Designing a minibinder against peptide-methionine (R)-S-oxide reductase

The target is peptide-methionine (R)-S-oxide reductase from Dikarya: MGSTASSQQAAPESFPKGMSNSEWRTKLNPEQFRILREKGTEMAGTGKYNKHYPKDGVYTCAGCDSPLYKASTKFDSGCGWPAFFDAIPGAIDRHSDISWGMERIEITCKSCGGHLGHVFKGEGFNNPTNERHCVNSVSINFDKDDAKI

The starting binder is: QFFFFNFPGLEGEERYKALLKKREELKEYYKEVKKSNLSKKKKQREKSFLSDDADGVLYQIDKYERENQ

Modelled complex:
């Protein structure tokens, strides 16, 4: 059975870097596909970027390589997944997600539609946005060269 | 994280049923937070903690279903 219908991706031709699911299956490993395309979540505390706090650089979409988050926006939220307080302008889309009775906001890569995680607002973190973009490590890669921005 | 390793007596379908029960408990707690008299900030923090817990539970439910379907 498929995942929730509320976050179903648009057709591949709707995204600048979209492709079919069969093409995604050849490009992505099974865990990347499960998370980026089927809206899965990695196990808490296991992601390679959980305790990764470089001074510079850019986290990019693991599916399409588009820049998503600057290293400078990453912070320790204590939640078990990588957390950012702000995305690169134009990098993500936000979607209402009320699956299984919780009101959440899904975040996706704007260029390919890949599932990143959820954003939470109003938790009282001391950062410029009072937001926590809670992102799966599997959905992103890290590029030390921030010239891409 | 230790909570998932601290279910050592449950495997297979028994563990899966426990995970489904936990999912339903989280849904019910979420409804209670929504109806509560907590401040807006405290409500948001509780909802966020429940969402984080739910993602951990859902990971394991999804894993079992994919491996056994």
């Amino acid at each position: 059975m498929g995942s929730t219908a509320s976050s179903q991706q648009a057709a591949p031709e709707s995204f600048p870097k979209g492709m079919s699911n069969s093409e995604w299956r050849t490009k992505l490993n099974p865990e990347q596909f499960r998370i980026l395309r089927e809206k899965g979540t990695e196990m808490a505390g296991t992601g390679k970027y959980n305790k990764h706090y470089p001074k510079d650089g850019v986290y990019t979409c693991a599916g399409c390589d588009s820049p998503l988050y600057k290293a400078s926006t990453k912070f320790d939220s204590g939640c078990g997944w990588p957390a950012f307080f702000d995305a690169i302008p134009g990098a993500i889309d936000r979607h209402s997600d009320i699956s299984w009775g919780m009101e959440r906001i899904e975040i996706t890569c704007k260029s390919c539609g890949g599932h990143l995680g959820h954003v939470f607002k109003g938790e009282g973190f001391n950062n410029p946005t009072n937001e926590r973009h809670c992102v799966n490590s599997v959905s992103i890669n890290f590029d030390k060269d921030d010239a891409k921005i | 994280q230790f909570f998932f390793f601290n279910f050592p007596g449950l495997e297979g379908e028994e563990r899966y049923k426990a995970l489904l029960k936990k999912r339903e408990e989280l849904k019910e707690y979420y409804k209670e937070v929504k109806k509560s008299n907590l401040s807006k900030k405290k409500k948001q923090r509780e909802k966020s903690f429940l969402s984080d817990d739910a993602d951990g539970v859902l990971y394991q439910i999804d894993k079992y279903e994919r491996e056994n379907q």

All structures and outcomes here are a model's predictions, plausible but untested by experiment.

Binder G56, in helix 2, only grazes the target's W81. What does G56A do?

Prediction: It makes a better predicted binder and becomes the reference, the best design so far, on which new trials build. A56 still only grazes W81, so the gain probably reflects alanine's greater preference for a helix.

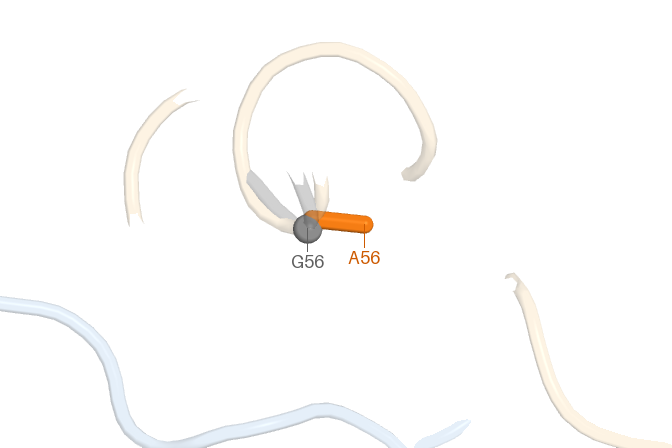
G56A, with no target residue near enough to draw; close-ups show old side chains in gray, new ones in orange and target residues in blue. Each close-up shows one of several predicted models, with close polar atoms joined by dashes; the description keeps to bonds found in a majority of the models.

Q44 lies against the target's K121, G122 and E123, while S48 touches target F120 and hydrogen-bonds to E123. How does Q44R+S48N fare?

Prediction: It underperforms badly in silico. R44 hydrogen-bonds to the K121 backbone, and N48 keeps the serine's contacts. These do not explain the loss, though longer side chains may fit this loop poorly.

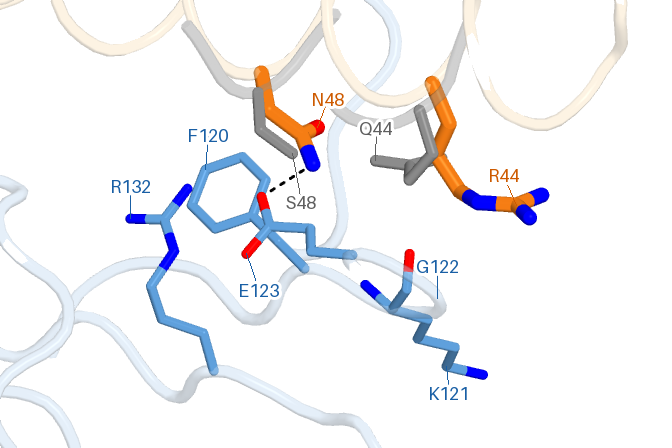
Q44R+S48N beside target F120, K121, G122 and E123.

S51 hydrogen-bonds to target R104 and touches F120, A54 meets target W100 and M102, and L58 rests on W100. What about S51F+A54F+L58N?

Prediction: This is a far poorer predicted binder. F51 reaches M102 but loses the hydrogen bond, F54 keeps the alanine's partners, and N58 hardly reaches W100. Binder D62 also loses its salt bridge to target R34. Crowding and weaker hydrophobic cover on W100 may both contribute.

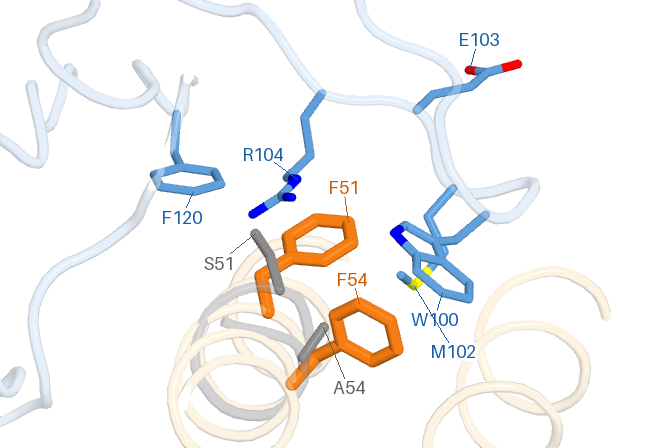
S51F and A54F near target W100, M102, R104 and F120.

V33, in helix 1, makes no lasting contact with the target. Does V33A matter?

Prediction: The variant performs about the same in silico, and the reference stands. A33 is likewise out of contact, which probably explains the indifference.

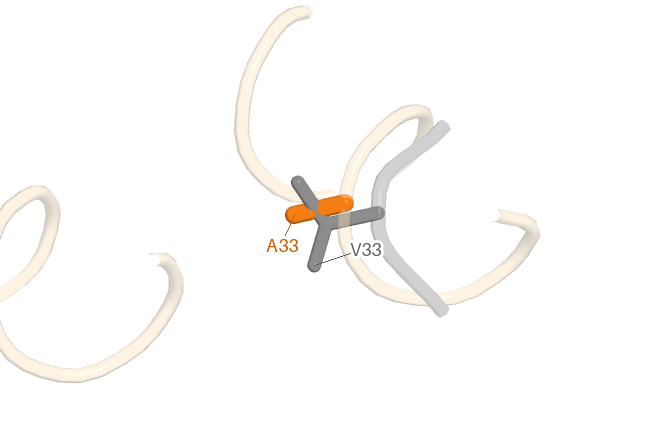
V33A, with no target residue near enough to draw.

F3 has no stable target contact, R23 lies on target W100, and R66 sits against the target's like-charged R34 while pairing with E38. What follows from F3E+R23Q+R66A?

Prediction: It falls far behind in silico. E3 remains out of contact and Q23 still meets W100, but A66 leaves the interface. Losing the E38 salt bridge may matter, although the mutations cannot be separated.

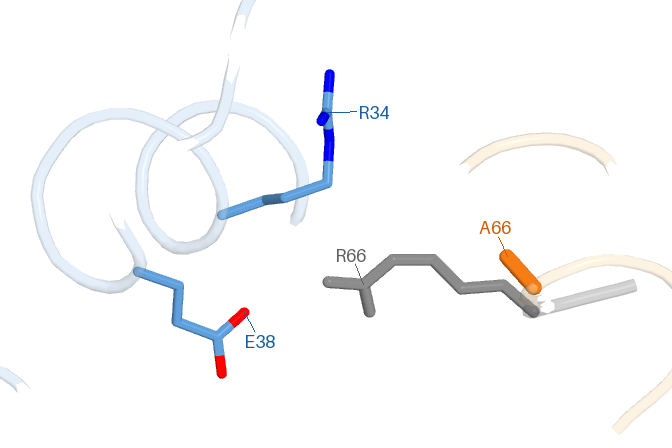
R66A beside target R34 and E38.

Q44 rests on the target's K121 to E123 stretch, L50 brushes target M102, and S51 bonds to R104. How does Q44E+L50I+S51Y compare?

Prediction: It is a much poorer predicted binder. I50 and Y51 both contact M102, and Y51 hydrogen-bonds to the target's E103 backbone. However, E44 almost leaves its loop, perhaps repelled by E123, and binder K34 loses its salt bridge to E103.

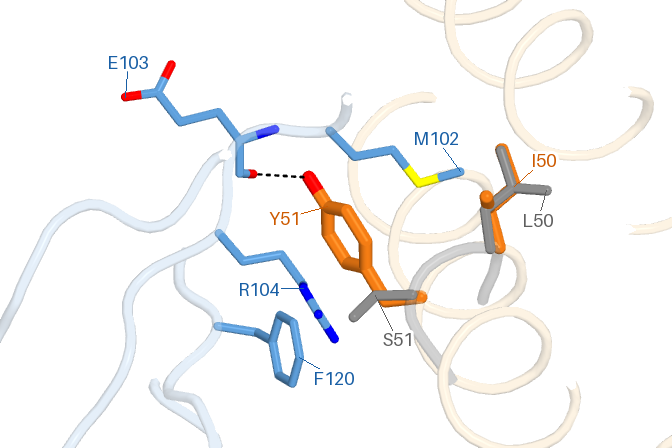
S51Y and L50I near target M102, E103, R104 and F120.

D55 touches target T41 and W81 and forms a salt bridge with R104. L50 skims target M102, and L58 covers W100. What happens with L50F+D55L+L58N?

Prediction: It underperforms severely in silico, and the model cannot place it reliably on the target. Depriving R104 of its acidic partner is a plausible cause, though either other mutation could contribute.

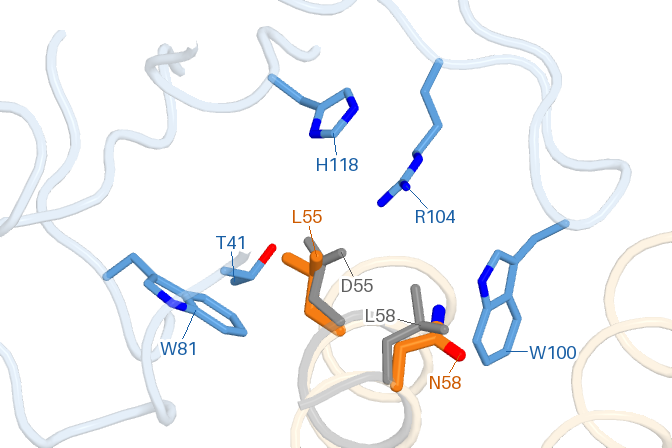
D55L and L58N, laid onto the reference pose, with target T41, W81, W100 and R104.

L50 sits at the edge of target M102, and S51 meets target R104 and F120. What does L50W+S51M bring?

Prediction: The result is a far poorer predicted binder. Both new residues reach W100, and M51 also touches M102 and R104. The binder shifts, taking its R23 and K27 off W100, which suggests that the added bulk displaces helix 1.

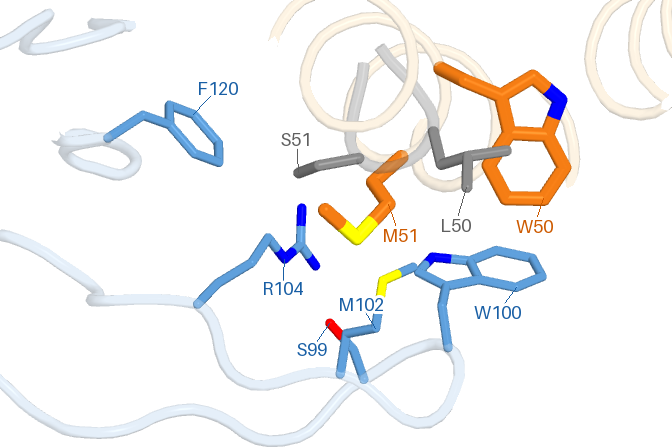
L50W+S51M near target W100, M102, R104 and F120.

S48 touches target F120 and hydrogen-bonds to E123, while D53 has no lasting target contact. Where does S48A+D53Q land?

Prediction: It outperforms the reference in silico, and both mutations carry forward. A48 still fits against F120 and E123, so the hydrogen bond appears dispensable. Q53 stays out of contact. Both new residues favor helices more than the old ones, which may help.

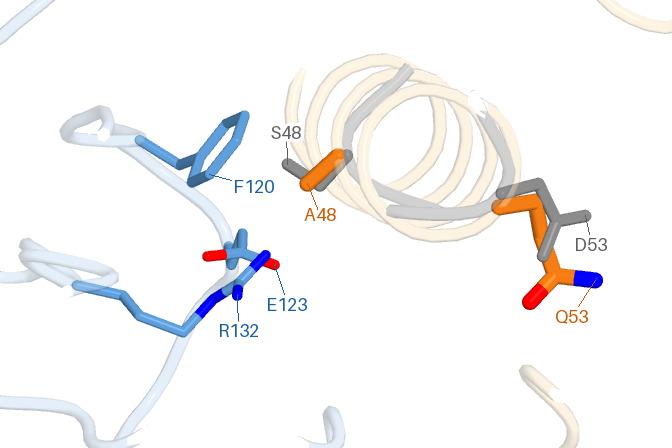
S48A+D53Q with target F120, E123 and R132.

K27 lies on target W100. Y30 touches target M102 and hydrogen-bonds to the E103 backbone, and R45 bonds to the backbone of target E123. What about K27R+Y30F+R45A?

Prediction: This is a poorer predicted binder. R27 stays on W100 and F30 meets M102 and E103, but A45 scarcely reaches E123. Both backbone hydrogen bonds disappear, a likely source of the loss.

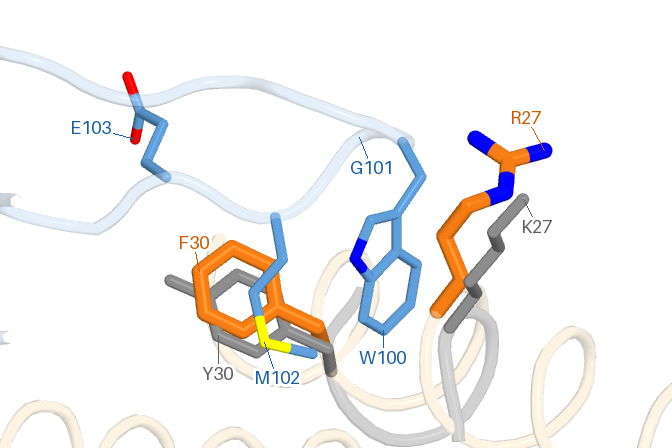
Y30F and K27R beside target W100, G101, M102 and E103.

L26 grazes target M102, K27 rests on W100, and K41 touches target E123. How does L26G+K27F+K41Y do?

Prediction: It underperforms by a wide margin in silico. G26 still grazes M102, F27 adds target G101, and Y41 adds G124. Those gains do not account for the result; glycine may instead destabilize helix 1.

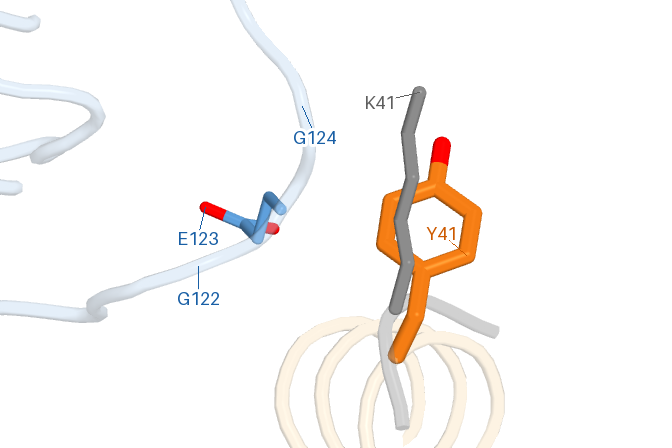
K41Y beside target G122, E123 and G124.

S51 bonds to target R104 beside F120, and A54 touches target M102. What is the effect of S51I+A54H?

Prediction: It is about level in silico, so the reference stays. I51 lies against M102, R104 and F120, while H54 meets W100 and M102 and hydrogen-bonds to R104. The histidine may compensate for the serine's lost bond.

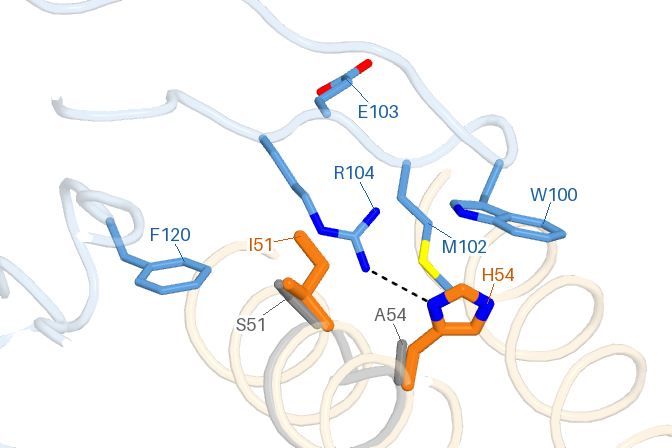
S51I+A54H among target W100, M102, R104 and F120.

K47 has no stable target contact. D52 and D55 both touch target W81 and form salt bridges with its R132 and R104, respectively. What does K47I+D52R+D55L do?

Prediction: It gives a far poorer predicted binder, with no dependable placement on the target. Both acids are gone, and R52 would face a like charge, so charge pairing probably matters here.

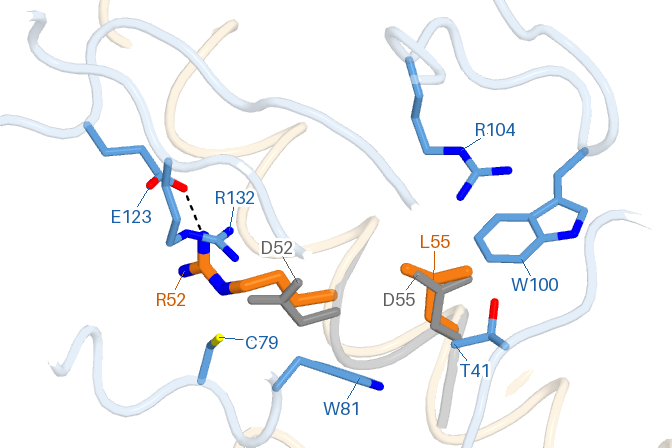
D52R and D55L with target W81, R104 and R132.

F2, in a loop, makes no lasting target contact, while R23 and L58 both lie on target W100. How does F2K+R23K+L58M fare?

Prediction: It is a better predicted binder and becomes the reference. K2 stays out of contact, and K23 and M58 keep W100. The contacts offer no clear explanation, though flexible methionine may settle better against the ring.

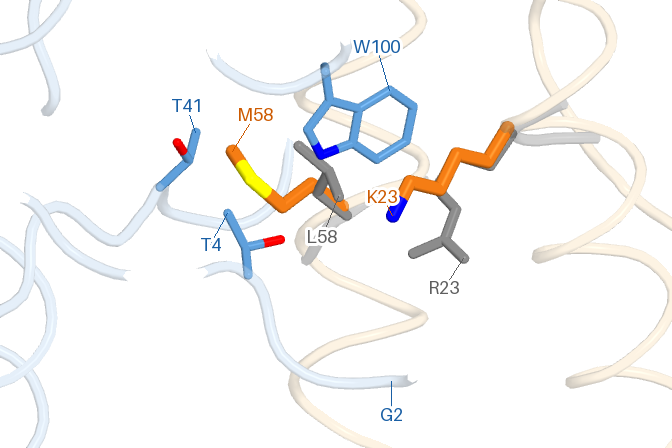
L58M and R23K with target T41 and W100.

L50 brushes target M102, A56 brushes W81, and R66 lies against target R34. What comes of L50Y+A56F+R66E?

Prediction: It underperforms in silico. Y50 only skims M102, F56 skims target M43, A44 and W81, and E66 forms no salt bridge with R34. Binder V57 also leaves W100. The larger rings seem to add bulk without useful packing.

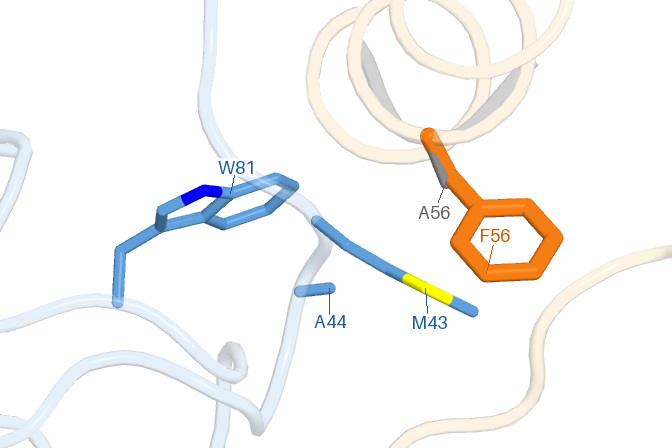
A56F near target M43, A44 and W81.

S51 bonds to target R104, Y59 rests on target E42 and M43, and R66 touches R34. What about S51M+Y59F+R66E?

Prediction: This is a much poorer predicted binder, and it sits differently. M51 touches M102 and R104 without the hydrogen bond, F59 moves to target R34 and G40, and E66 loses contact. Binder Y30 and K34 lose their bonds to target E103. Both M51 variants shift, suggesting that methionine fits this position badly.

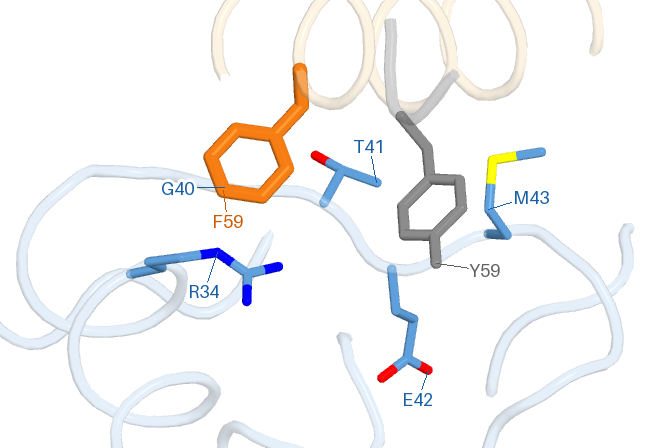
Y59F with target R34, G40, E42 and M43.

R45 lies along target E123 and hydrogen-bonds to its backbone. What does R45F do?

Prediction: It underperforms heavily in silico. F45 contacts target C79, E123, F125 and R132, but the hydrogen bond goes and the binder shifts. Binder K23 and K27 leave W100, and Y30 leaves M102. The ring apparently gains local packing at the expense of helix 1's contacts.

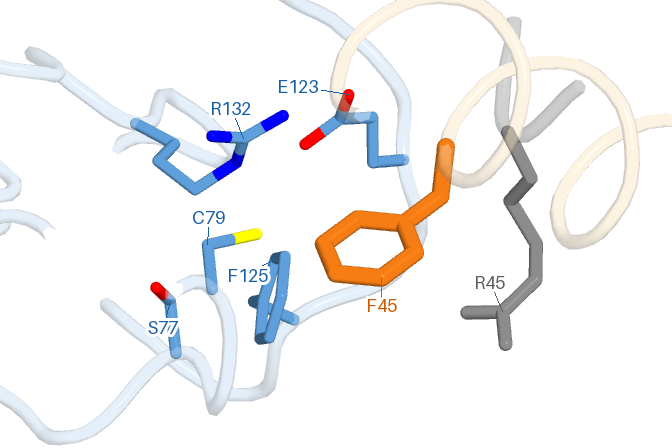
R45F among target C79, E123, F125 and R132.

The best design carries F2K+R23K+S48A+D53Q+G56A+L58M. It is a far better predicted binder than the start, and its interface is modelled with confidence.

Its sequence is: QKFFFNFPGLEGEERYKALLKKKEELKEYYKEVKKSNLSKKKKQREKAFLSDQADAVMYQIDKYERENQ

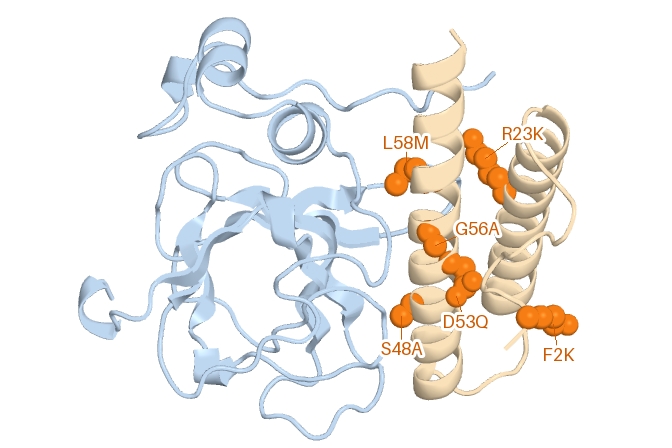
The final complex, with the target pale blue, the binder pale orange and side chains that differ from the start as orange spheres.

What does this target want? The predictions favor acids at binder positions 52 and 55, facing the target's R132 and R104 beside W81. They favor covering target W100 and M102 with the nonpolar parts of binder K23, K27, Y30, A54, V57 and M58. Binder Y30 and K34 hold target E103, R45 holds the E123 backbone, and Y59 rests on E42 and M43. Alanine suits binder positions 48 and 56, and serine suits 51, although isoleucine is tolerated there alongside H54.

The predictions disfavor phenylalanine at 45. Less certainly, because the mutations came in groups, they disfavor aromatics or methionine at 51, aromatics at 50, asparagine at 58, glycine at 26, charges at 44, and replacing D55 or R66. Overall, they favor modest changes that support the helices and preserve the pose over bulky side chains that simply touch more of the target.